# Mutating a minibinder against a family 2 glycosyltransferase

The target was a glycosyltransferase family 2 protein from Bacillota.

Target sequence: MVKFSIIIPVYNLEDYLYRCLESVLNQDYNDFEIILINDGSDDNSLNIIEEFKNQYSSKIKVISQVNQGVSSARNKGLQEAEGEYIIFIDGDDYIDSNHLSNILEYIGKSKNSFILNSLFVETGETTWVIPKASKNYDCSFYGTLMNILDNHRYQGFLFNKIFSNSVIKSNELKFKENLYYAEDTEFVIRYLLECKRENRI

Starting binder sequence: MSKKEHFILVMSELVESFEELLEEFREDEGGKEKAEKIIEFLREQRKDNNFDEFLKKFSEEDSLEANIDKFFDYMKKFIESLEKQ

A model of the two together, with the target as the first chain:
């Protein structure tokens, strides 16, 4: 069982996907799998996917589906994930070479907590480190609520967090495919609900 | 589906998930009273399935994202007011 399952939905990303996949494969930590969900691309995206799959066959799973949207693609990735932790990365983004190792350092400090603010790099020149909680919050009711409400759109409720696969699988957590915006926030709220029910927070 | 209809759908789903989360924290020591007040506030916003107070802030000139951010700001300010008393 690998440490991380990295789920990357792909739809018509021929201009970005190469950079994204290179950044994931150039990590200074290697215990991961990549799950690429081709959501019915009709550009050169699939050829790029197949090029990387041929070169990194032991690390990359590829699933293709007819275009059904990002939530459907992410749900398919969740179904295929075998790692201990889940990371979502959009195929038009990229990450610094120490992204996974920074996450591991944070996990080591918070062994019984799965609410993590991870690093995100939108441009490749900037890595943002978001503290576990804003000052004056605790891990109780108020701290949890303020962490959910303190995010803005670019801090994204998925790309700066990791998720326990066992929580997701045990509770059959899925993105709601009828939401066109804030589907990630809604998923995070339900993930936290199940973490609370399992006494992890 | 119109932007306004999307706004109502998103608000409905988020509030429902928030209420379920708050119910779990209601059972914790120290927080029950605050959780109940927040739950009551959210239920009032949903009573008509229309989110009337949030719809007063809705603007067709703003993106769906900007309108949803107004909801988060309103929620945040309400919760902060409970911390002061």
């Amino acid at each position: 069982m690998v440490k991380f399952s990295i789920i990357i939905p792909v739809y018509n990303l021929e201009d970005y996907l190469y950079r994204c996949l290179e950044s994931v494969l150039n990590q200074d930590y290697n215990d991961f799998e990549i799950i690429l969900i081709n959501d019915g691309s009709d550009d050169n995206s699939l050829n790029i996917i197949e090029e990387f799959k041929n070169q990194y066959s032991s690390k990359i799973k590829v699933i293709s589906q007819v275009n059904q949207g990002v939530s459907s693609a992410r749900n398919k990735g969740l179904q295929e994930a075998e790692g201990e932790y889940i990371i979502f990365i959009d195929g038009d983004d990229y990450i610094d070479s120490n992204h996974l190792s920074n996450i591991l350092e944070y996990i080591g400090k918070s062994k019984n907590s799965f609410i993590l603010n991870s690093l995100f790099v939108e441009t490749g020149e900037t890595t943002w480190v978001i503290p576990k909680a804003s000052k004056n919050y605790d891990c109780s009711f108020y701290g949890t609520l303020m962490n959910i409400l303190d995010n803005h759109r670019y801090q994204g409720f998925l790309f700066n967090k990791i998720f326990s696969n066992s929580v997701i699988k045990s509770n059959e957590l899925k993105f709601k495919e009828n939401l066109y915006y804030a589907e990630d926030t809604e998923f995070v709220i339900r993930y936290l609900l199940e973490c609370k029910r399992e006494n992890r927070i | 589906m119109s932007k306004k209809e999307h706004f109502i759908l998103v608000m409905s789903e988020l509030v429902e998930s928030f209420e379920e989360l708050l119910e779990e924290f209601r059972e914790d020591e120290g927080g029950k009273e605050k959780a109940e007040k927040i739950i009551e506030f959210l239920r009032e916003q949903r009573k008509d399935n229309n989110f009337d107070e949030f719809l007063k802030k809705f603007s067709e000139e703003d993106s769906l994202e900007a309108n949803i951010d107004k909801f988060f700001d309103y929620m945040k300010k309400f919760i902060e007011s409970l911390e002061k008393q």

Every structure described here, like every effect on binding, was a computational estimate rather than a measurement.

## 1. Positions 18 and 22

Judged against the starting binder, the variant carrying p.Phe18Tyr and p.Leu22Asp had a far looser predicted hold on the target. In the binder's first helix, Phe18 had rested against target Leu145, Ile148, Leu149 and Ile189, and Leu22 against target Phe141. The variant could not be placed reliably, plausibly because a hydroxyl and a carboxylate are costly to bury against nonpolar side chains. The starting design remained the running best.

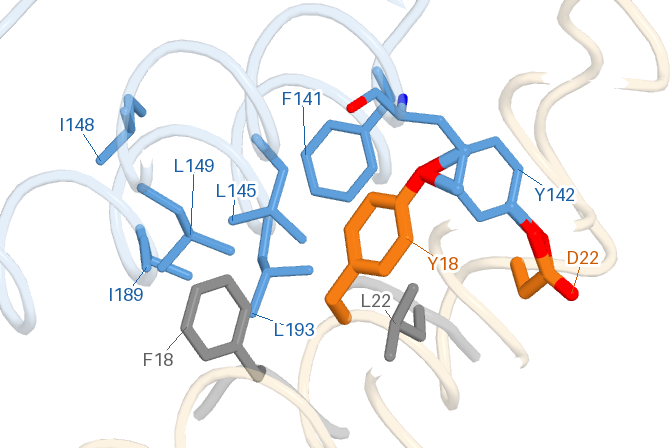
Binder mutations p.Phe18Tyr and p.Leu22Asp, with old side chains in gray, new ones in orange, and target residues including Phe141, Leu145 and Ile189 in blue. Throughout, dashed lines are the polar contacts of just the one model drawn; the text counts only contacts that most of the models share.

## 2. Positions 9, 18 and 72

Together, p.Leu9Phe, p.Phe18Leu and p.Phe72Met probably improved binding, according to the prediction. The binder's larger Phe9 kept target Leu179 and also reached Asn178. Leu18 retained only target Leu145, while Met72, in the fourth helix, kept target Leu149 but left Thr185. Elsewhere, binder Asp69 gained a salt bridge to target Arg153, and binder Glu13 no longer crowded the like charge of target Glu186. The helices may have settled more favorably, although no single mutation could be credited. All three were carried forward.

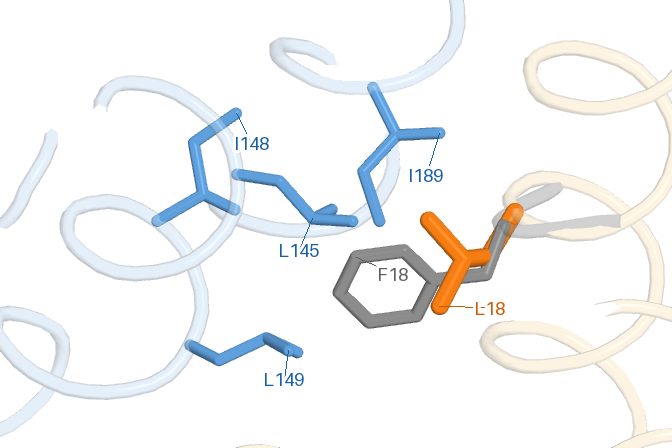
Mutation p.Phe18Leu beside target Leu145, Ile148, Leu149 and Ile189.

## 3. Positions 17, 28 and 80

Introduced into the running best, p.Ser17Glu, p.Asp28Pro and p.Glu80Lys produced a large loss in predicted binding. Binder Ser17 had hydrogen-bonded to target Glu186; glutamate paired with target Lys176 but brought a like charge close to Glu186. Pro28 gave up the salt bridge to target Lys196, and Lys80 lost target Met146. Charge repulsion and a proline in the helix may both have contributed. None was kept.

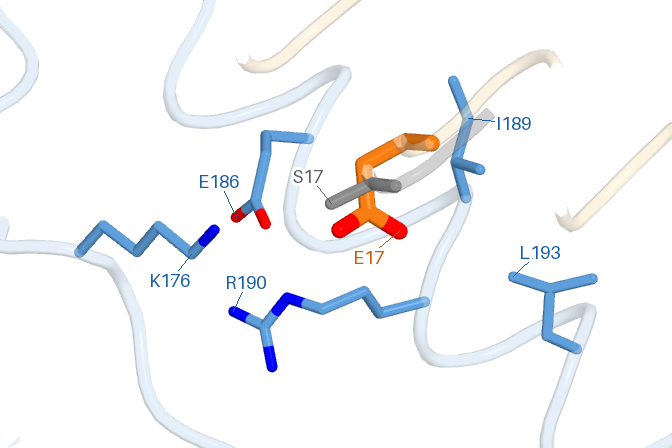
Mutation p.Ser17Glu with target Lys176, Glu186 and Arg190.

## 4. Positions 38, 75 and 79

Mutations p.Ile38Leu, p.Met75Tyr and p.Ile79Trp left the modelled hold much looser than that of the running best and were discarded. Binder Trp79 spread from target Leu145 onto Tyr142 and Met146, but positions 38 and 75 lost their respective target partners, Tyr142 and Leu149. Two bulky rings on the fourth helix may have held neighboring side chains off the surface.

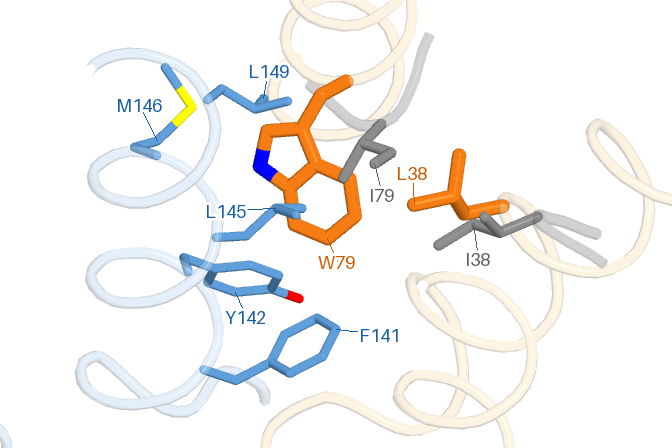
Mutations p.Ile79Trp and p.Ile38Leu near target Tyr142, Leu145 and Met146.

## 5. Positions 9, 10 and 34

Compared with the running best, the variant with p.Phe9Trp, p.Val10Leu and p.Lys34Leu had a far weaker computed grip. Binder Trp9 kept the same partners, Leu10 added target Tyr181, and Leu34 moved from target Tyr142 to Tyr137 and Phe141. However, binder Glu13, Leu14 and Ser17 lost packing against target Leu179, Ala182 and Glu186, respectively, suggesting that added bulk had displaced the first helix. The variant was dropped.

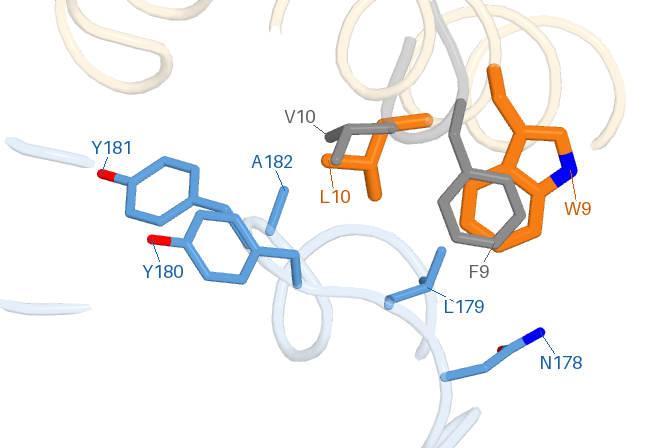
Mutations p.Val10Leu and p.Phe9Trp beside target Asn178, Leu179 and Tyr181.

## 6. Positions 10, 25 and 83

The combination of p.Val10Ile, p.Phe25Leu and p.Glu83Asp was predicted to impair binding severely and was set aside. Binder Ile10 still met target Leu179. Leu25 kept target Phe141 and found Tyr142, but lacked the ring's contacts with Lys196 and Ile201. The shorter Asp83 only grazed target Tyr142, and binder Met75 and Ile79 lost hydrophobic contacts. Reduced side-chain reach was one possible cause.

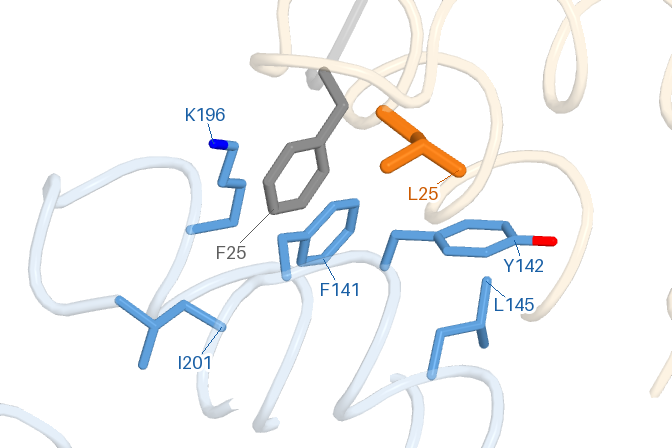
Mutation p.Phe25Leu with target Phe141, Tyr142, Lys196 and Ile201.

## 7. Positions 25 and 83

In the running best, p.Phe25Leu and p.Glu83Ala caused a large drop in computed binding. This time binder Leu25 touched target Phe141 and Lys196, while Ala83 fell short of target Tyr142. The loss recurred without a mutation at position 10, pointing to the ring at 25, the long side chain at 83, or both. Neither mutation was retained.

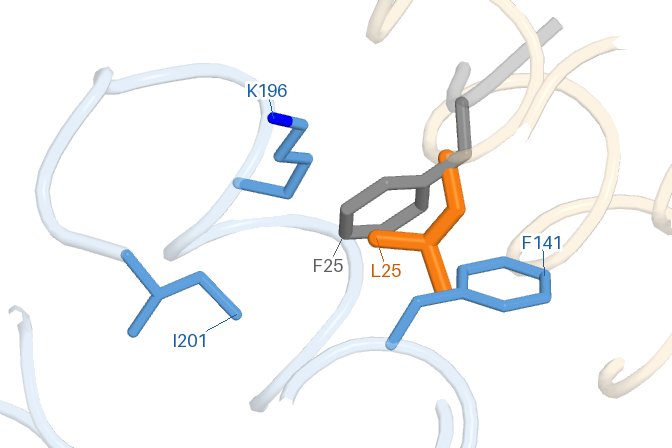
Mutation p.Phe25Leu beside target Phe141, Lys196 and Ile201.

## 8. Positions 20, 24 and 28

Mutations p.Glu20Ile, p.Glu24Lys and p.Asp28Leu left the expected hold far looser than in the running best. Binder Glu20 and Glu24 had formed salt bridges with target Arg197, and binder Asp28 with target Lys196. No dependable binding arrangement emerged, probably because this acidic stripe had been erased and a positive charge set opposite the basic pair. The acids stayed.

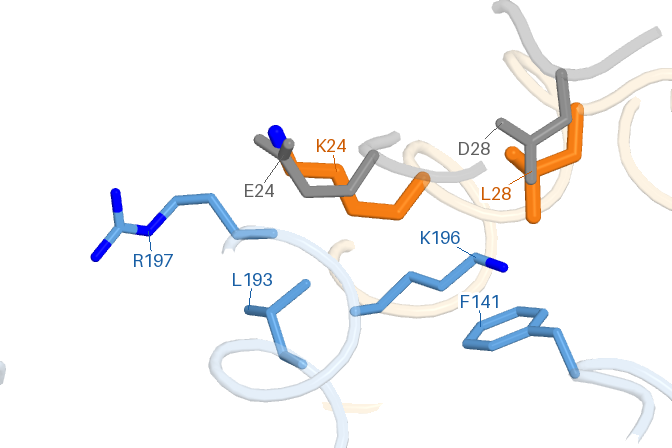
Mutations p.Glu24Lys and p.Asp28Leu near target Leu193, Lys196 and Arg197.

## 9. Positions 18, 24 and 65

Set against the running best, the variant with p.Leu18Tyr, p.Glu24Arg and p.Glu65Asp had a much weaker predicted hold and was rejected. Binder Leu18 had touched target Leu145, Glu24 had paired with target Arg197, and Glu65 had hydrogen-bonded to target Tyr181. The new complex was too uncertain to interpret. Tyrosine at 18 and a base at 24 had each accompanied such a result before, making both suspect.

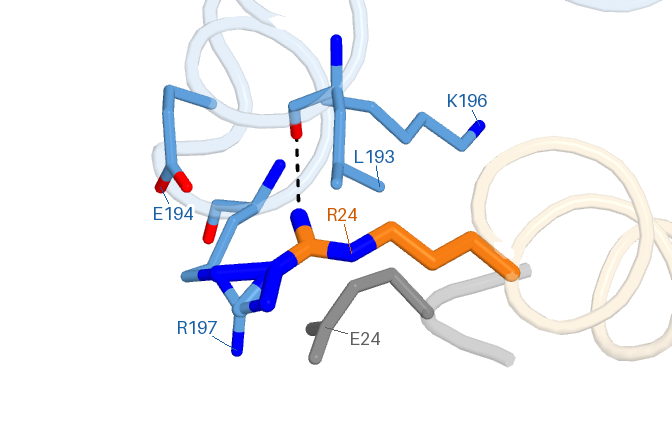
Mutation p.Glu24Arg with target Leu193, Glu194, Lys196 and Arg197.

## 10. Positions 10 and 83

By the computed estimate, p.Val10Thr and p.Glu83Met probably impaired binding. Binder Thr10 still met target Leu179, and Met83 still met target Tyr142, so the local contacts did not explain the result. Farther away, binder Ile68 left target Tyr181 and the salt bridge to target Arg153 disappeared, although the second helix gained contact with target Phe141. The running best was unchanged.

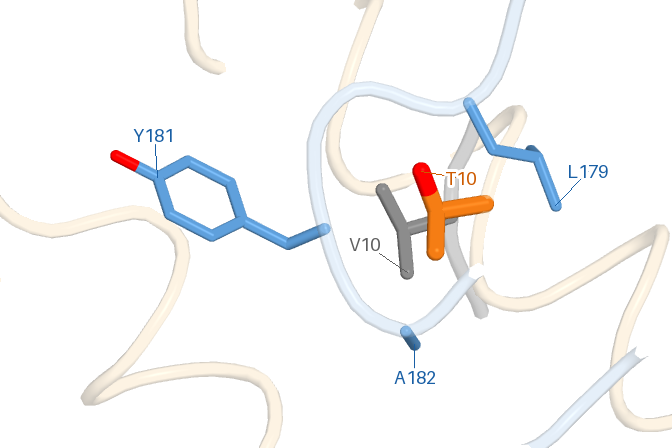
Mutation p.Val10Thr beside target Leu179, Tyr181 and Ala182.

## 11. Positions 14, 25 and 83

Introducing p.Leu14Thr, p.Phe25Thr and p.Glu83Gln into the running best brought a steep loss in modelled binding. Binder Leu14 had nestled against target Ala182, Thr185 and Glu186, whereas threonine merely brushed Glu186 and Ile189. Thr25 still reached target Phe141 and Lys196, but Gln83 lost target Tyr142. Small, polar and less suited to helices, threonine probably filled both sites poorly. All three were abandoned.

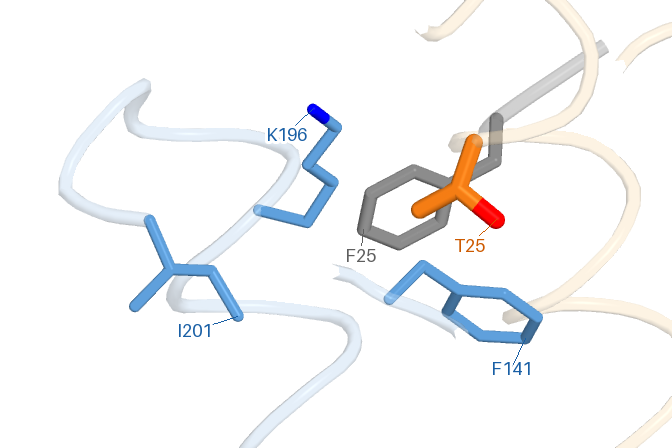
Mutation p.Phe25Thr with target Phe141, Lys196 and Ile201.

## 12. Positions 9, 18 and 48

Mutations p.Phe9Val, p.Leu18Phe and p.Asp48Asn left the predicted hold looser than that of the running best and were not kept. Binder Val9 lost target Asn178 and Leu179, while the restored Phe18 added target Ile148 and Ile189. Position 48, in a binder loop, made no lasting contact in either form. The extra packing at 18 apparently did not offset losses at 9 and around target Tyr181.

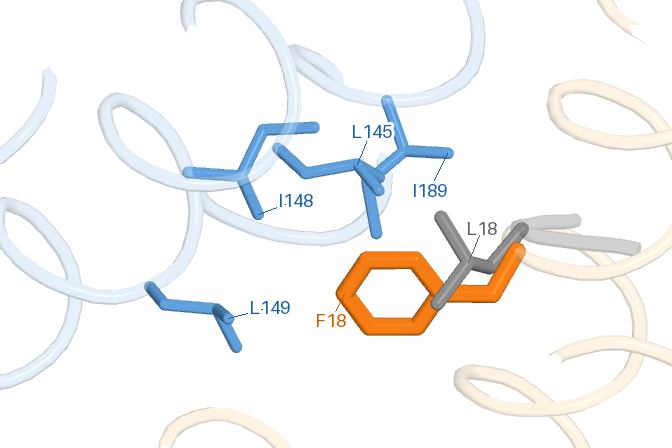
Mutation p.Leu18Phe beside target Leu145, Ile148 and Ile189.

## 13. Positions 25, 34 and 65

Relative to the running best, the variant with p.Phe25Tyr, p.Lys34Asp and p.Glu65Phe had a far looser computed hold. Binder Tyr25 kept target Phe141 and Lys196 but not Ile201. Asp34 left target Tyr142 and only skimmed Phe141, and Phe65 lay against target Tyr181 without the former hydrogen bond. A short carboxylate at 34 may have been ill suited to the aromatic surface. The variant was discarded.

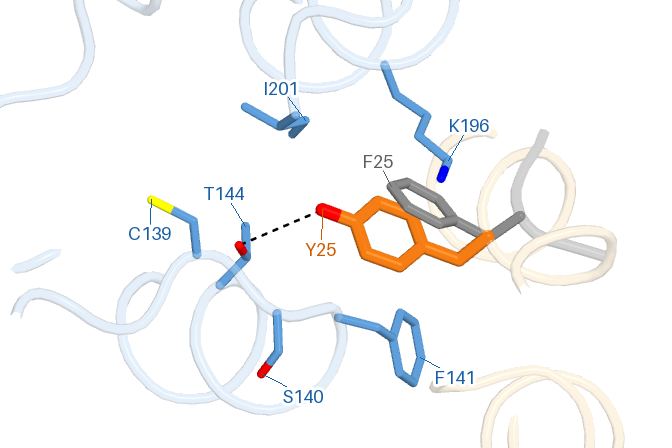
Mutation p.Phe25Tyr with target Ser140, Phe141, Thr144 and Lys196.

## 14. Positions 25, 34 and 65 again

Mutations p.Phe25Tyr, p.Lys34Tyr and p.Glu65Val were predicted to impair binding, though less severely than the preceding set. Binder Tyr25 had the same partners as in that round, Tyr34 leaned on target Phe141, and Val65 touched target Tyr181 without a hydrogen bond. Because Tyr25 was shared, the milder loss traced to position 34, position 65 or both, perhaps through ring contact at 34. The running best stood.

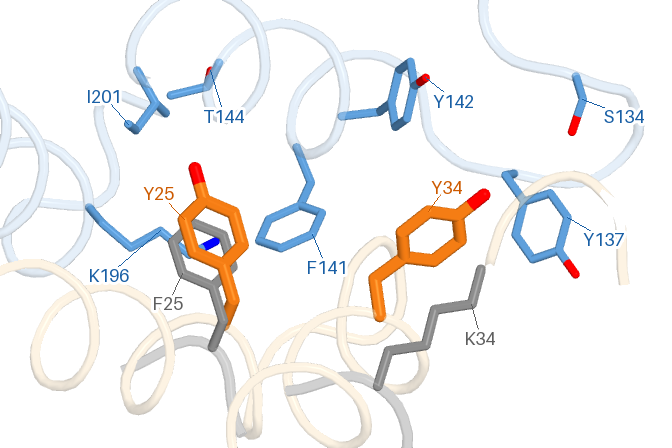
Mutations p.Phe25Tyr and p.Lys34Tyr near target Tyr137, Phe141, Tyr142 and Lys196.

## 15. Positions 9, 69 and 76

Placed in the running best, p.Phe9Gln, p.Asp69Glu and p.Lys76Asn produced a large loss in expected binding. Binder Gln9 traded the ring's packing for a hydrogen bond to the backbone of target Asn178. Glu69 lost the salt bridge to target Arg153, and the shorter, neutral Asn76 lost both the bridge to target Asp150 and contact with Met146. The hydrogen bond seemed poor compensation, and none of the mutations was adopted.

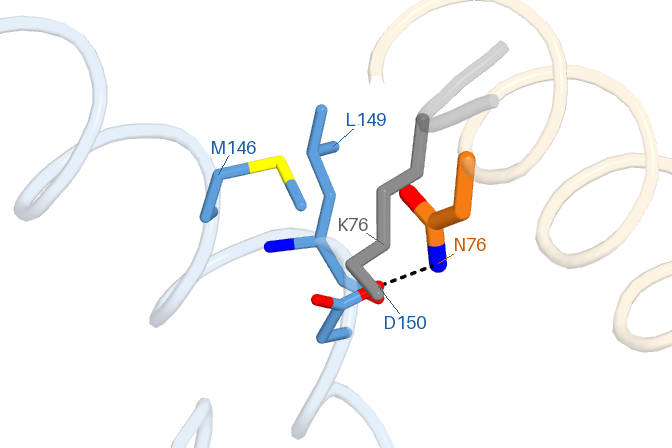
Mutation p.Lys76Asn beside target Met146, Leu149 and Asp150.

## 16. Positions 35 and 73

Mutations p.Ala35Leu and p.Asp73Val left the predicted hold tighter than that of the running best. In the binder's second helix, Ala35 had offered a backbone hydrogen bond to target Tyr142; leucine instead lay against target Phe141. Binder Phe25 gained target Ser140 and Thr144, although some contacts elsewhere lapsed. Better hydrophobic cover of Phe141 was a plausible cause. Position 73 had no persistent partner before or after, but an indirect contribution could not be excluded. Both mutations were carried forward.

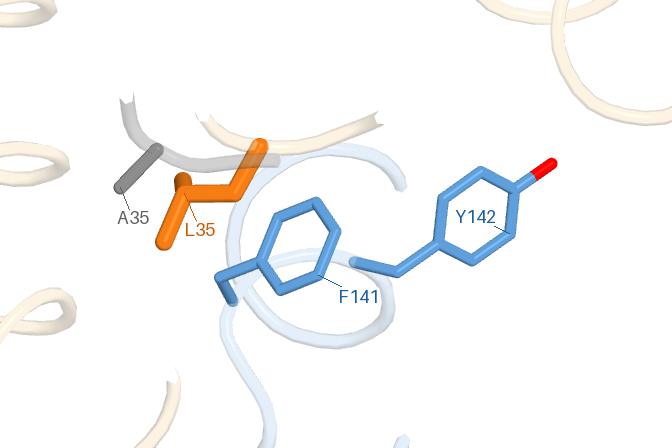
Mutation p.Ala35Leu with target Phe141 and Tyr142.

## 17. Positions 14, 20 and 76

Judged against the new running best, the variant with p.Leu14Trp, p.Glu20Gln and p.Lys76His had a much looser modelled hold and was dropped. Binder Trp14 exchanged target Ala182 for Ile189, and position 20 remained at the fringe of target Leu193. His76 kept target Met146 but lost the salt bridge to Asp150. Tryptophan may have been too bulky, and histidine too short and weakly charged to replace lysine.

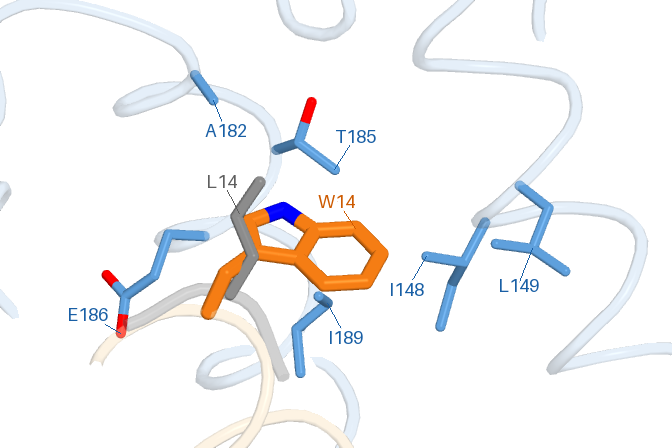
Mutation p.Leu14Trp near target Ala182, Thr185, Glu186 and Ile189.

## What the predictions favored

The best design came from round 16 and carried p.Leu9Phe, p.Phe18Leu, p.Ala35Leu, p.Phe72Met and p.Asp73Val. Its predicted binding was far better than that of the starting design, and its interface was modelled with confidence.

Final binder sequence: MSKKEHFIFVMSELVESLEELLEEFREDEGGKEKLEKIIEFLREQRKDNNFDEFLKKFSEEDSLEANIDKFMVYMKKFIESLEKQ

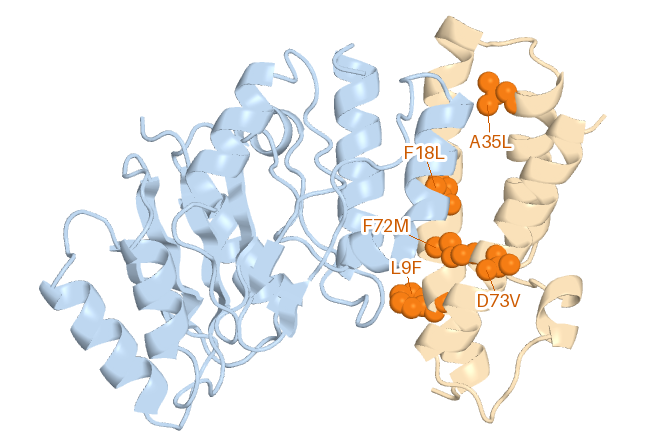
The final complex, with the target in pale blue, the binder in pale orange and side chains that differ from the start as orange spheres.

Because mutations always came in groups, preferences at single positions remained inferences. The predictions favored a hydrophobic face on the binder's first helix: Phe9 on target Asn178 and Leu179, medium-sized Leu14 by target Ala182 and Thr185, and Leu18 and Leu21 around target Ile189. Binder Phe25 and Leu35 supplied a ring and an aliphatic side chain to target Phe141, while binder Ile79 and the long Glu83 met target Tyr142.

Around this core, they favored complementary polar groups: acids at binder positions 24 and 28 for target Arg197 and Lys196, binder Glu13 for target Lys176, binder Lys76 for target Asp150, and a small hydrogen-bond donor at 17 for target Glu186.

The binder changes to avoid, as far as the predictions showed, were tyrosine at 18, a base at 24, an acid at 17, added bulk at 75 and 79 together, and the replacements tried for Phe9, Leu14, Phe25, Lys76 and Glu83.